Substitutions in a minibinder against a Campylobacter Tram-like protein

Target sequence: MNTLNKGINMLNFTNMNYIDLKAFTKKKTIFCALNSNAFCMSYEGKNRFLQKDGLALLSLQEELYKTFNLKQKLRYFFIKNALCSKAKTILEEKGFICSYVI

Starting binder sequence: EKEIESYLISVGPVKGLSYFIYLVREGEEEYYYVNYFSKNKSKKITPDYRIKKKKGMTDKEAVKEIVKKIEQ

Modelled complex:
């Protein structure tokens, strides 16, 4: 099937709820939404997403899981601009499905 | 009974993750389905609205058009 968006099914994203990240990070380019099936994060910034950004994202994801007692096993990371291969690798190792979106 | 394939192509930028845009193939036709955050729990693919893909239209052009309409 489409390798760019492999494993991404429209039905996984019904009933999404936005999480306000103001209490968790000062970054304005990171967003989070979830439902009972999936935990989604996106990077809306113009700069290339580097390994250090990936590590920070993972730390944030873990904090959110603890704070809200989250259980979702499907995790997605959506990005419109350049994703460094080292950042992609560490996110995928922690179970994120990384997807380039328009 | 139609074969339905869906591919996520865009995630909306108004505060991030406010809408998803899918390319959906229904038989011989392709549509852009637009879903907002919603409480619809149906197992069927049910868009908030859809736009038929025109011949020669790129996904990038379609997303730009859709985003303009959403943000009016």
């Amino acid at each position: 099937m489409n390798t760019l968006n492999k494993g991404i099914n429209m039905l996984n994203f019904t009933n999404m709820n936005y999480i306000d990240l103001k209490a968790f990070t000062k970054k304005k380019t990171i967003f989070c939404a979830l439902n009972s099936n999936a935990f989604c994060m996106s990077y809306e910034g113009k700069n290339r997403f580097l390994q250090k950004d990936g590590l920070a994202l993972l730390s944030l994801q873990e904090e959110l899981y603890k704070t809200f007692n989250l259980k979702q096993k499907l995790r997605y990371f959506f990005i419109k601009n350049a994703l460094c291969s080292k950042a992609k690798t560490i996110l995928e190792e922690k179970g994120f499905i990384c997807s380039y979106v328009i | 009974e139609k074969e339905i394939e869906s591919y996520l192509i865009s995630v909306g930028p108004v505060k991030g993750l406010s809408y998803f845009i899918y390319l959906v193939r229904e038989g011989e036709e392709e549509y852009y389905y637009v879903n907002y955050f919603s409480k619809n729990k149906s197992k069927k693919i049910t868009p908030d609205y859809r736009i038929k893909k025109k011949k020669g239209m790129t996904d990038k052009e379609a997303v730009k058009e859709i985003v303009k309409k959403i943000e009016q």

The target was a Tram-like protein, or possibly one domain of it, from an unclassified Campylobacter. The first strand of the 72-residue binder lay against target F78, K80 and I102, while its second and third strands met target M10, F13 and M16. All structures and binding changes here were computed from modelled interfaces, not measured. Each trial was compared with the reference, the best design up to that point. Residues belong to the binder unless labelled as the target's.

Trial 1. P13E and Y22E replaced a proline grazing target E44 and a tyrosine that packed on target M10 and hydrogen-bonded to its backbone. The pair underperformed in silico, with no reliable pose. Acidic groups may have suited neither the neighbouring glutamate nor the nonpolar methionine.

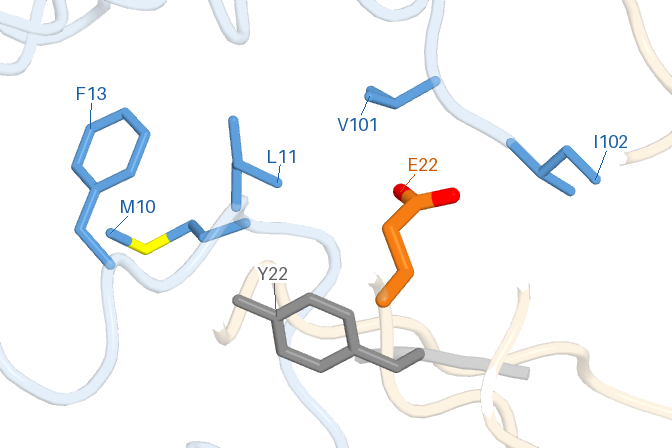
Y22E near target M10 and F13, with the old side chain gray, the new one orange and target residues blue. The close-ups each come from a single predicted structure, whose polar contacts are dashed; a bond that most other predictions lack is treated as absent in the text.

Trial 2. E5M, F20H and Y33D altered residues that brushed target M1, rested on target F13 and M16, and touched target M10, respectively. The combination was predicted to be deleterious and could not be placed confidently. Making two aromatic positions more polar plausibly weakened hydrophobic packing.

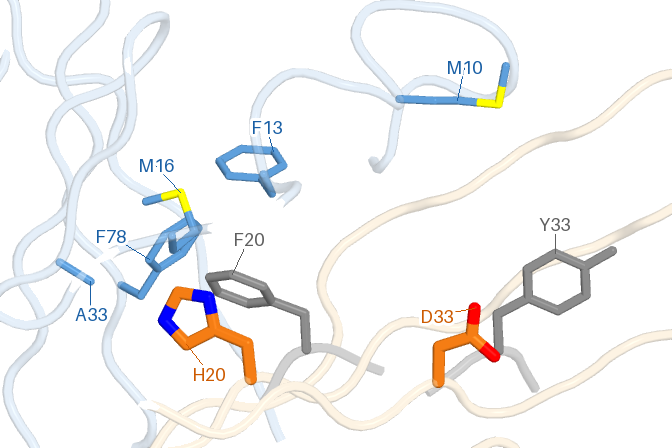
F20H and Y33D near target M10, F13 and M16.

Trial 3. E5A, I9M and G16N changed residues lightly touching target M1 (E5) and Y18 (G16), and one paired through its backbone with target I102 (I9). The variant underperformed in silico, its pose uncertain. Losing a strand-favouring, β-branched side chain may have loosened that pairing.

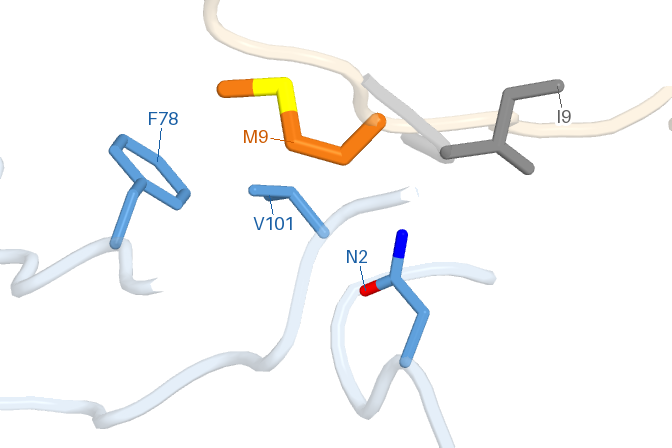
I9M near target N2, F78 and V101.

Trial 4. Y7E, V11N and L17M were combined. Y7 had touched target M1, V11 had packed on target F78 and made a backbone hydrogen bond to target K80, and L17 had no stable contact. The predicted effect was deleterious, and no dependable pose emerged. Asparagine was probably a poor partner for the phenyl ring.

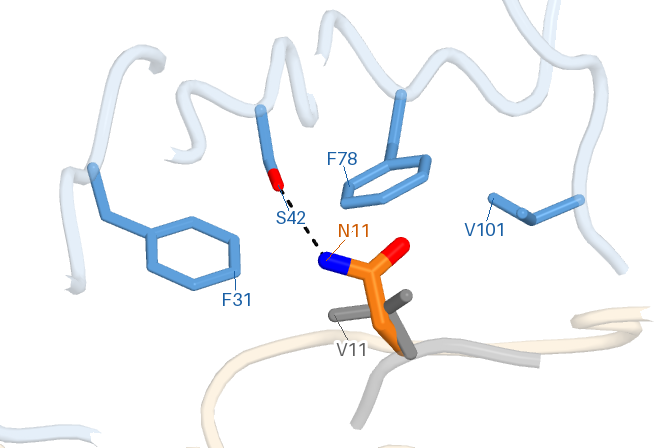
V11N near target F31, F78 and V101.

Trial 5. G16N and Y33L replaced residues skimming target Y18 and packing on target M10, respectively. They were predicted to be neutral, and the reference stayed. In a shifted pose, N16 made no lasting contact and L33 still met target M10, suggesting that no ring was needed there.

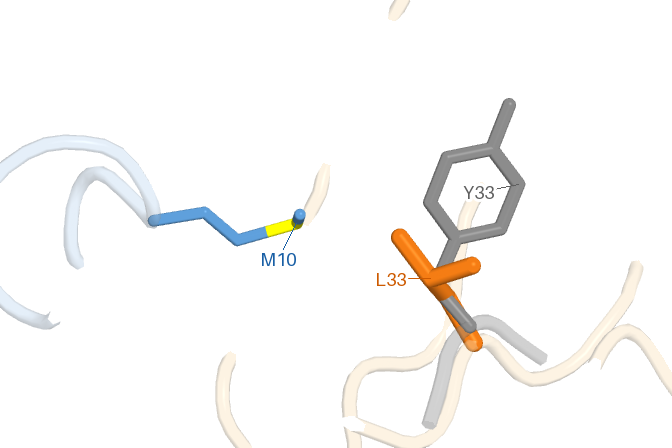
Y33L beside target M10.

Trial 6. I9T and N40R changed the residue paired with target I102 and a loop residue without steady contact. This design underperformed in silico and lacked a credible pose. Threonine kept the β-branch, so isoleucine's nonpolar bulk may also have mattered, although N40R could have been responsible.

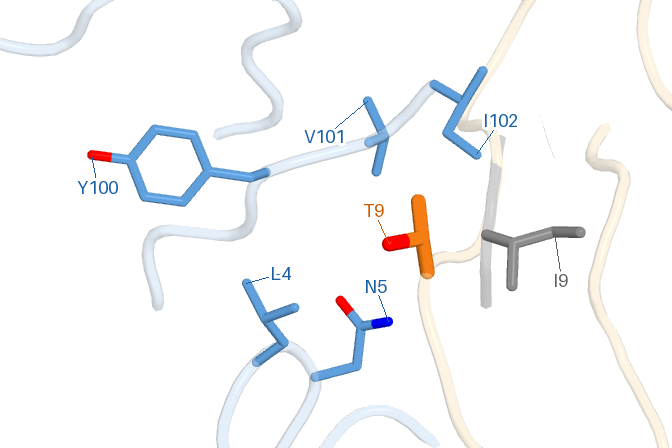
I9T, superposed on the earlier pose, near target Y100, V101 and I102.

Trial 7. V11E, F37Y and S38H replaced the valine on target F78, a phenylalanine on target M16 and a noncontacting serine. Together they were predicted to be deleterious, leaving the pose unresolved. As in trial 4, a polar group at position 11 may have been ill-suited to its hydrophobic surroundings.

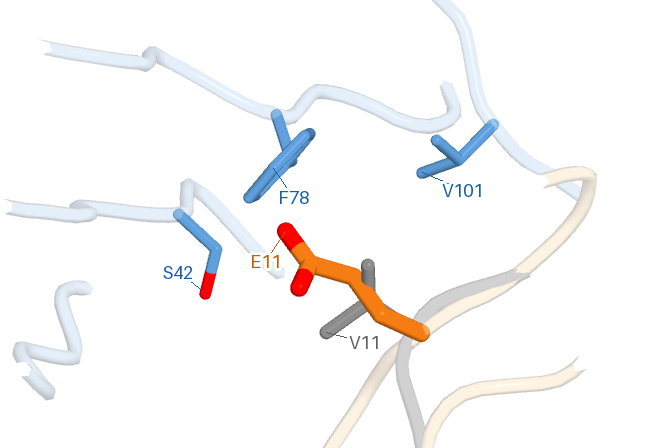
V11E, superposed on the earlier pose, near target S42, F78 and V101.

Trial 8. E5D and F20L shortened the residue grazing target M1 and removed the ring lying on target F13 and M16. The prediction was neutral. D5 made no steady contact and L20 retained only target F13, but new hydrogen bonds from S18 to target Y18 may have compensated.

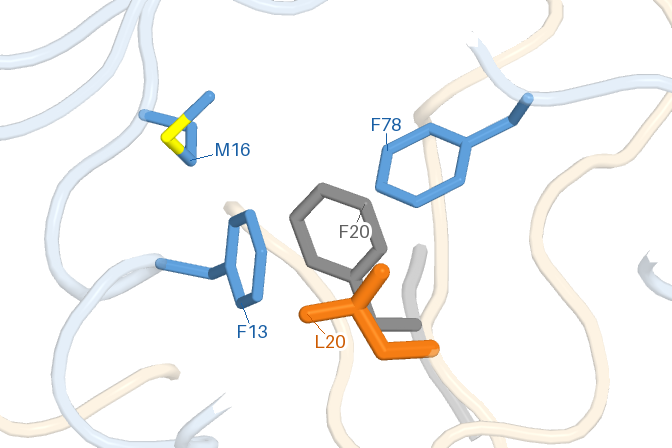
F20L near target F13, M16 and F78.

Trial 9. K44Y and I45P replaced a lysine with no persistent contact and an isoleucine just reaching target L11. The variant matched the reference in silico. The pose moved and Y44 packed on target M10, L11 and T14, while P45 sat free and Y33 left target M10, perhaps cancelling the gain.

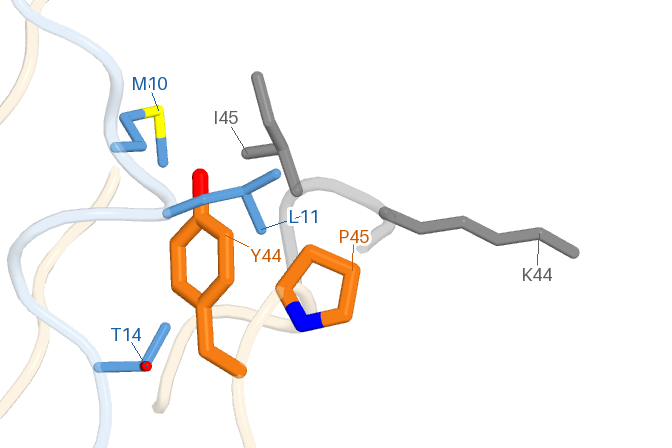
K44Y and I45P near target M10, L11 and T14, with the old binder superposed on the new pose.

Trial 10. N35M, S38W and I45F enlarged residues with marginal contact to target M10 (N35) or L11 (I45), or none (S38). The set was predicted to be neutral. Neither new ring engaged the target, and M35 apparently just took over from Y33 on target M10.

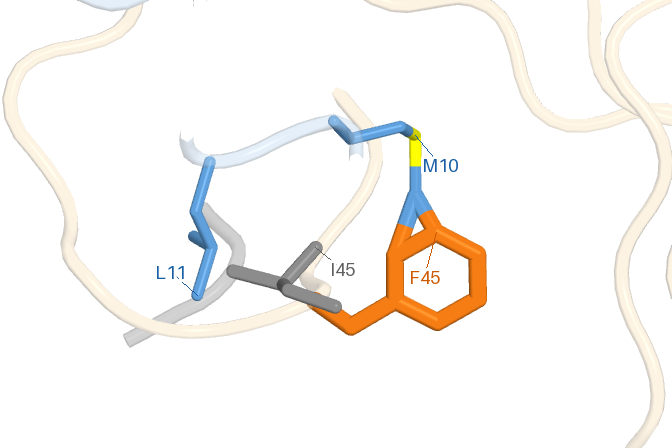
I45F near target M10 and L11.

Trial 11. Y33D and K60M changed residues packing on target M10 and I102, respectively. Performance in silico was essentially unchanged. D33 lost its contact, M60 kept its own, and F37 gained a backbone hydrogen bond with target M16. Methionine presumably mimicked the aliphatic stem of lysine.

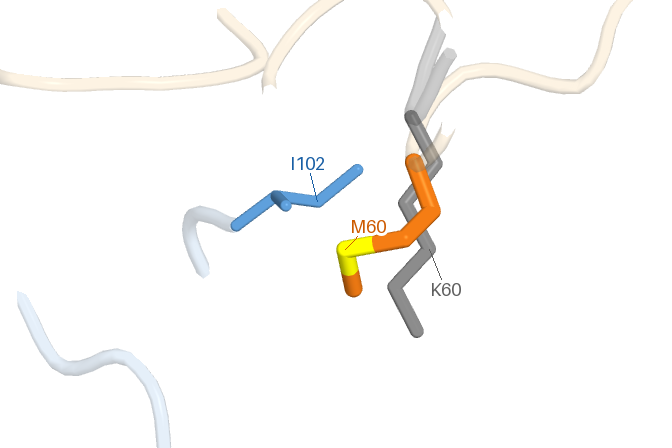
K60M beside target I102.

Trial 12. L17W and P47K altered two strand residues, neither in steady contact with the target. The pair outperformed the reference in silico by a wide margin and was carried forward. Neither new residue made a stable contact, but the pose shifted: F20 reached target C40, F37 packed on target N17, and K44 hydrogen-bonded to that asparagine. The benefit was presumably indirect and could not be assigned to either substitution.

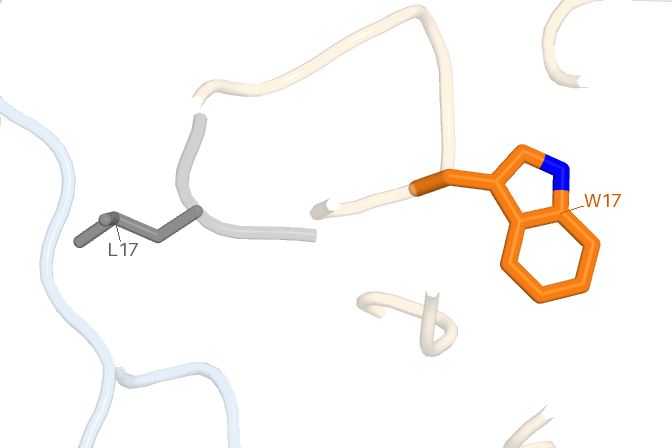
L17W, with the old binder superposed on the new pose and no target residue near enough to draw.

Trial 13. S6A and Y33Q replaced two residues that packed on target M10. They were predicted to be strongly deleterious. A6 kept that contact, whereas Q33 lost it. Since trial 11 had tolerated the same loss at position 33, removal of the serine hydroxyl was a possible cause, though the contacts did not show why.

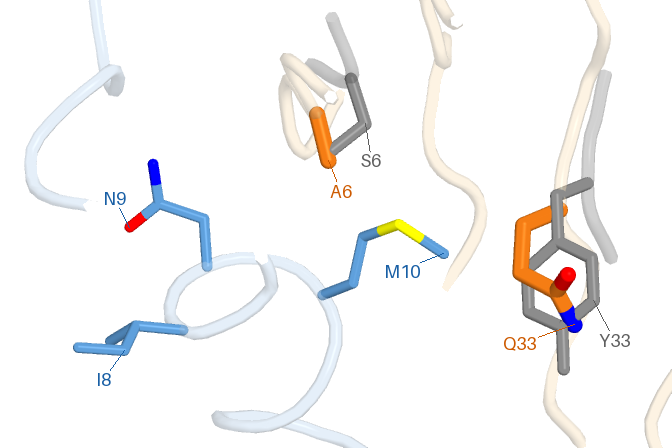
S6A and Y33Q near target I8, N9 and M10.

Trial 14. S18G, Y22F and Y33Q were applied where S18 grazed target Y18, Y22 packed on target M10 and F13, and Y33 touched target M10. The variant outperformed the reference in silico and replaced it. F22 and Q33 preserved those contacts, G18 brushed target Y18 and F31, Y7 gained target L4, and F37 gained target F31. Trimming side chains may have allowed a closer fit, and Y33Q evidently was not harmful in every setting.

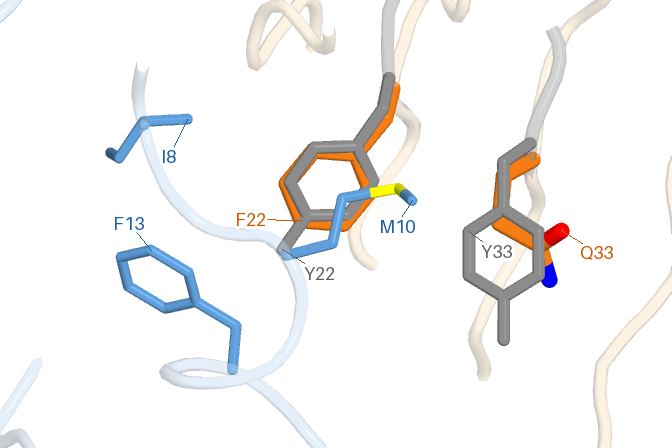
Y22F and Y33Q near target I8, M10 and F13.

Trial 15. P13E and K60I replaced the proline now resting on target Y18, F31 and E44 and the lysine on target I102. The computed effect was deleterious. E13 held only target F31, although I60 kept its contact and V11 gained target V101. As in trial 1, repulsion from target E44 was a plausible cause.

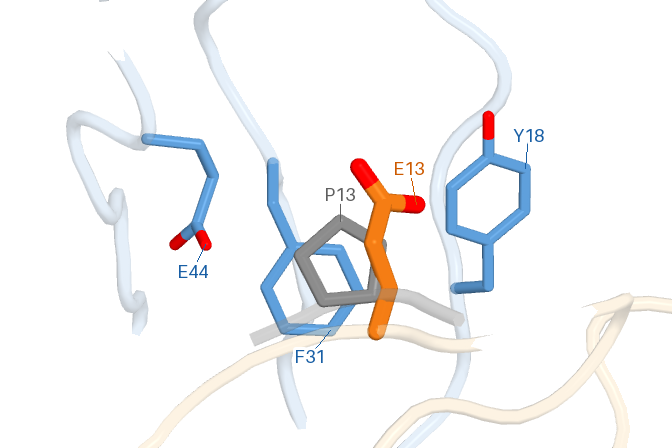
P13E near target Y18, F31 and E44.

Trial 16. L8I and T46N changed a leucine on target F78 and a threonine without steady contact. The pair was predicted to be beneficial and became the reference. Binder I8 packed on target I8 and F78, N46 met target N15 and hydrogen-bonded to the backbone of target M16, and N35 bonded to the backbone of target F13. These gains apparently outweighed the packing lost by Y7 on target L4 and S10 on target I102.

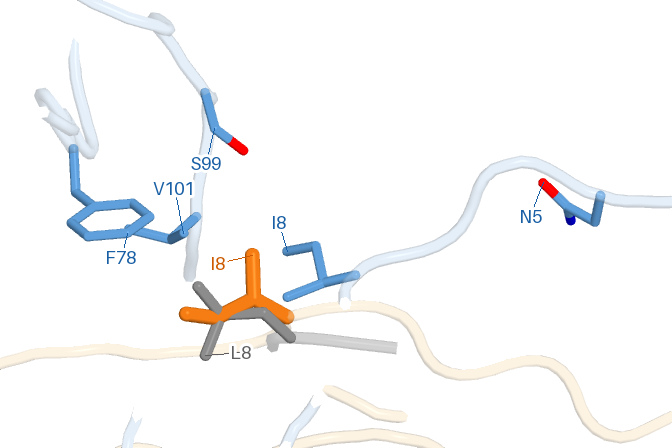
L8I near target I8, F78 and V101.

Trial 17. E5M and V63A replaced a now noncontacting glutamate and a valine on target I102. The predicted outcome was neutral. M5 remained unengaged and A63 only grazed target I102, a loss possibly offset by Y7 packing on target K6 and G7.

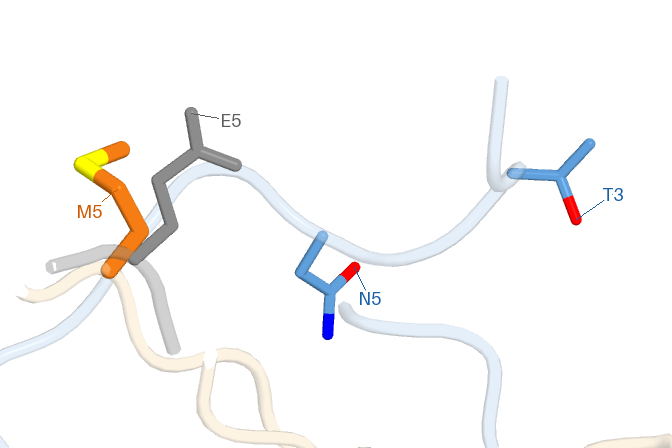
E5M near target T3 and N5.

Trial 18. S6M, F20V and N46I were combined. S6 had paired with the backbone of target I8 and touched target M10, F20 had packed on target F13, M16, C40 and F78, and N46 had engaged target N15 and M16. The variant underperformed severely in silico. M6 and I46 kept their packing but not the hydrogen bonds, V20 lost contact, and V11, V24 and F37 lost interactions with target K80, M10 and F31, respectively. Valine was probably too small for the hydrophobic patch, though no substitution was isolated.

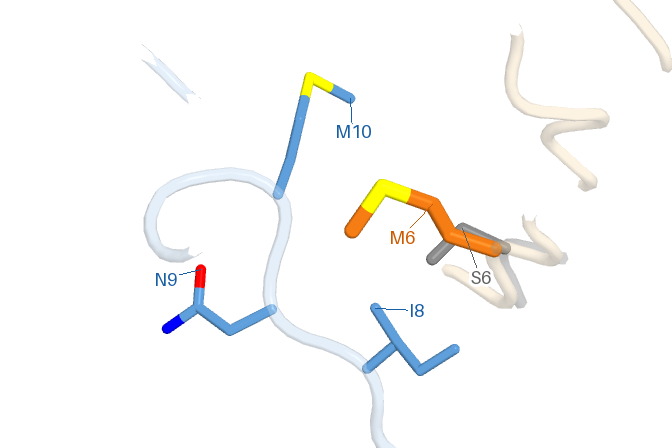
S6M near target I8, N9 and M10.

The best design came from trial 16 and carried L8I, L17W, S18G, Y22F, Y33Q, T46N and P47K. It far outperformed the starting binder in silico, with a confidently predicted interface.

Final binder sequence: EKEIESYIISVGPVKGWGYFIFLVREGEEEYYQVNYFSKNKSKKINKDYRIKKKKGMTDKEAVKEIVKKIEQ

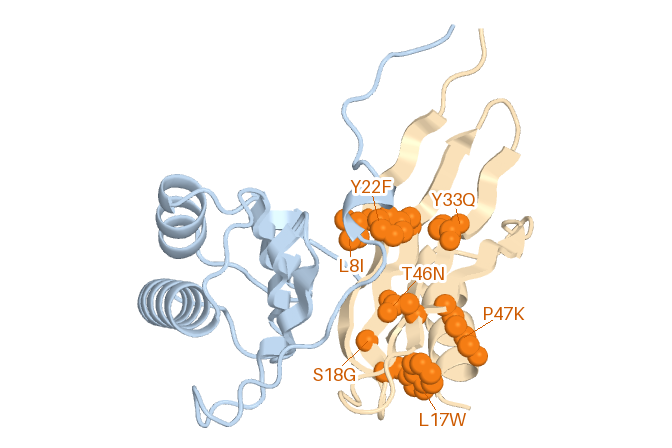
The final complex, with the target pale blue, the binder pale orange and side chains differing from the start as orange spheres.

Although most substitutions were tested only in combination, the predictions favored a first strand making backbone hydrogen bonds to target I8, K80 and I102, with serine at position 6, branched nonpolar side chains at 8, 9 and 11, and proline at 13. They favored large hydrophobic residues at 20, 22 and 37 over target M10, F13, M16, F31 and F78, and polar groups at 35, 44 and 46 bonding to the target segment from F13 to N17. W17 and K47 were favored as a pair despite making no steady contact, while positions 5 and 33 appeared permissive. The predictions argued against polar replacements at 9 and 11, glutamate at 13 or 22, histidine or valine at 20, and replacing S6.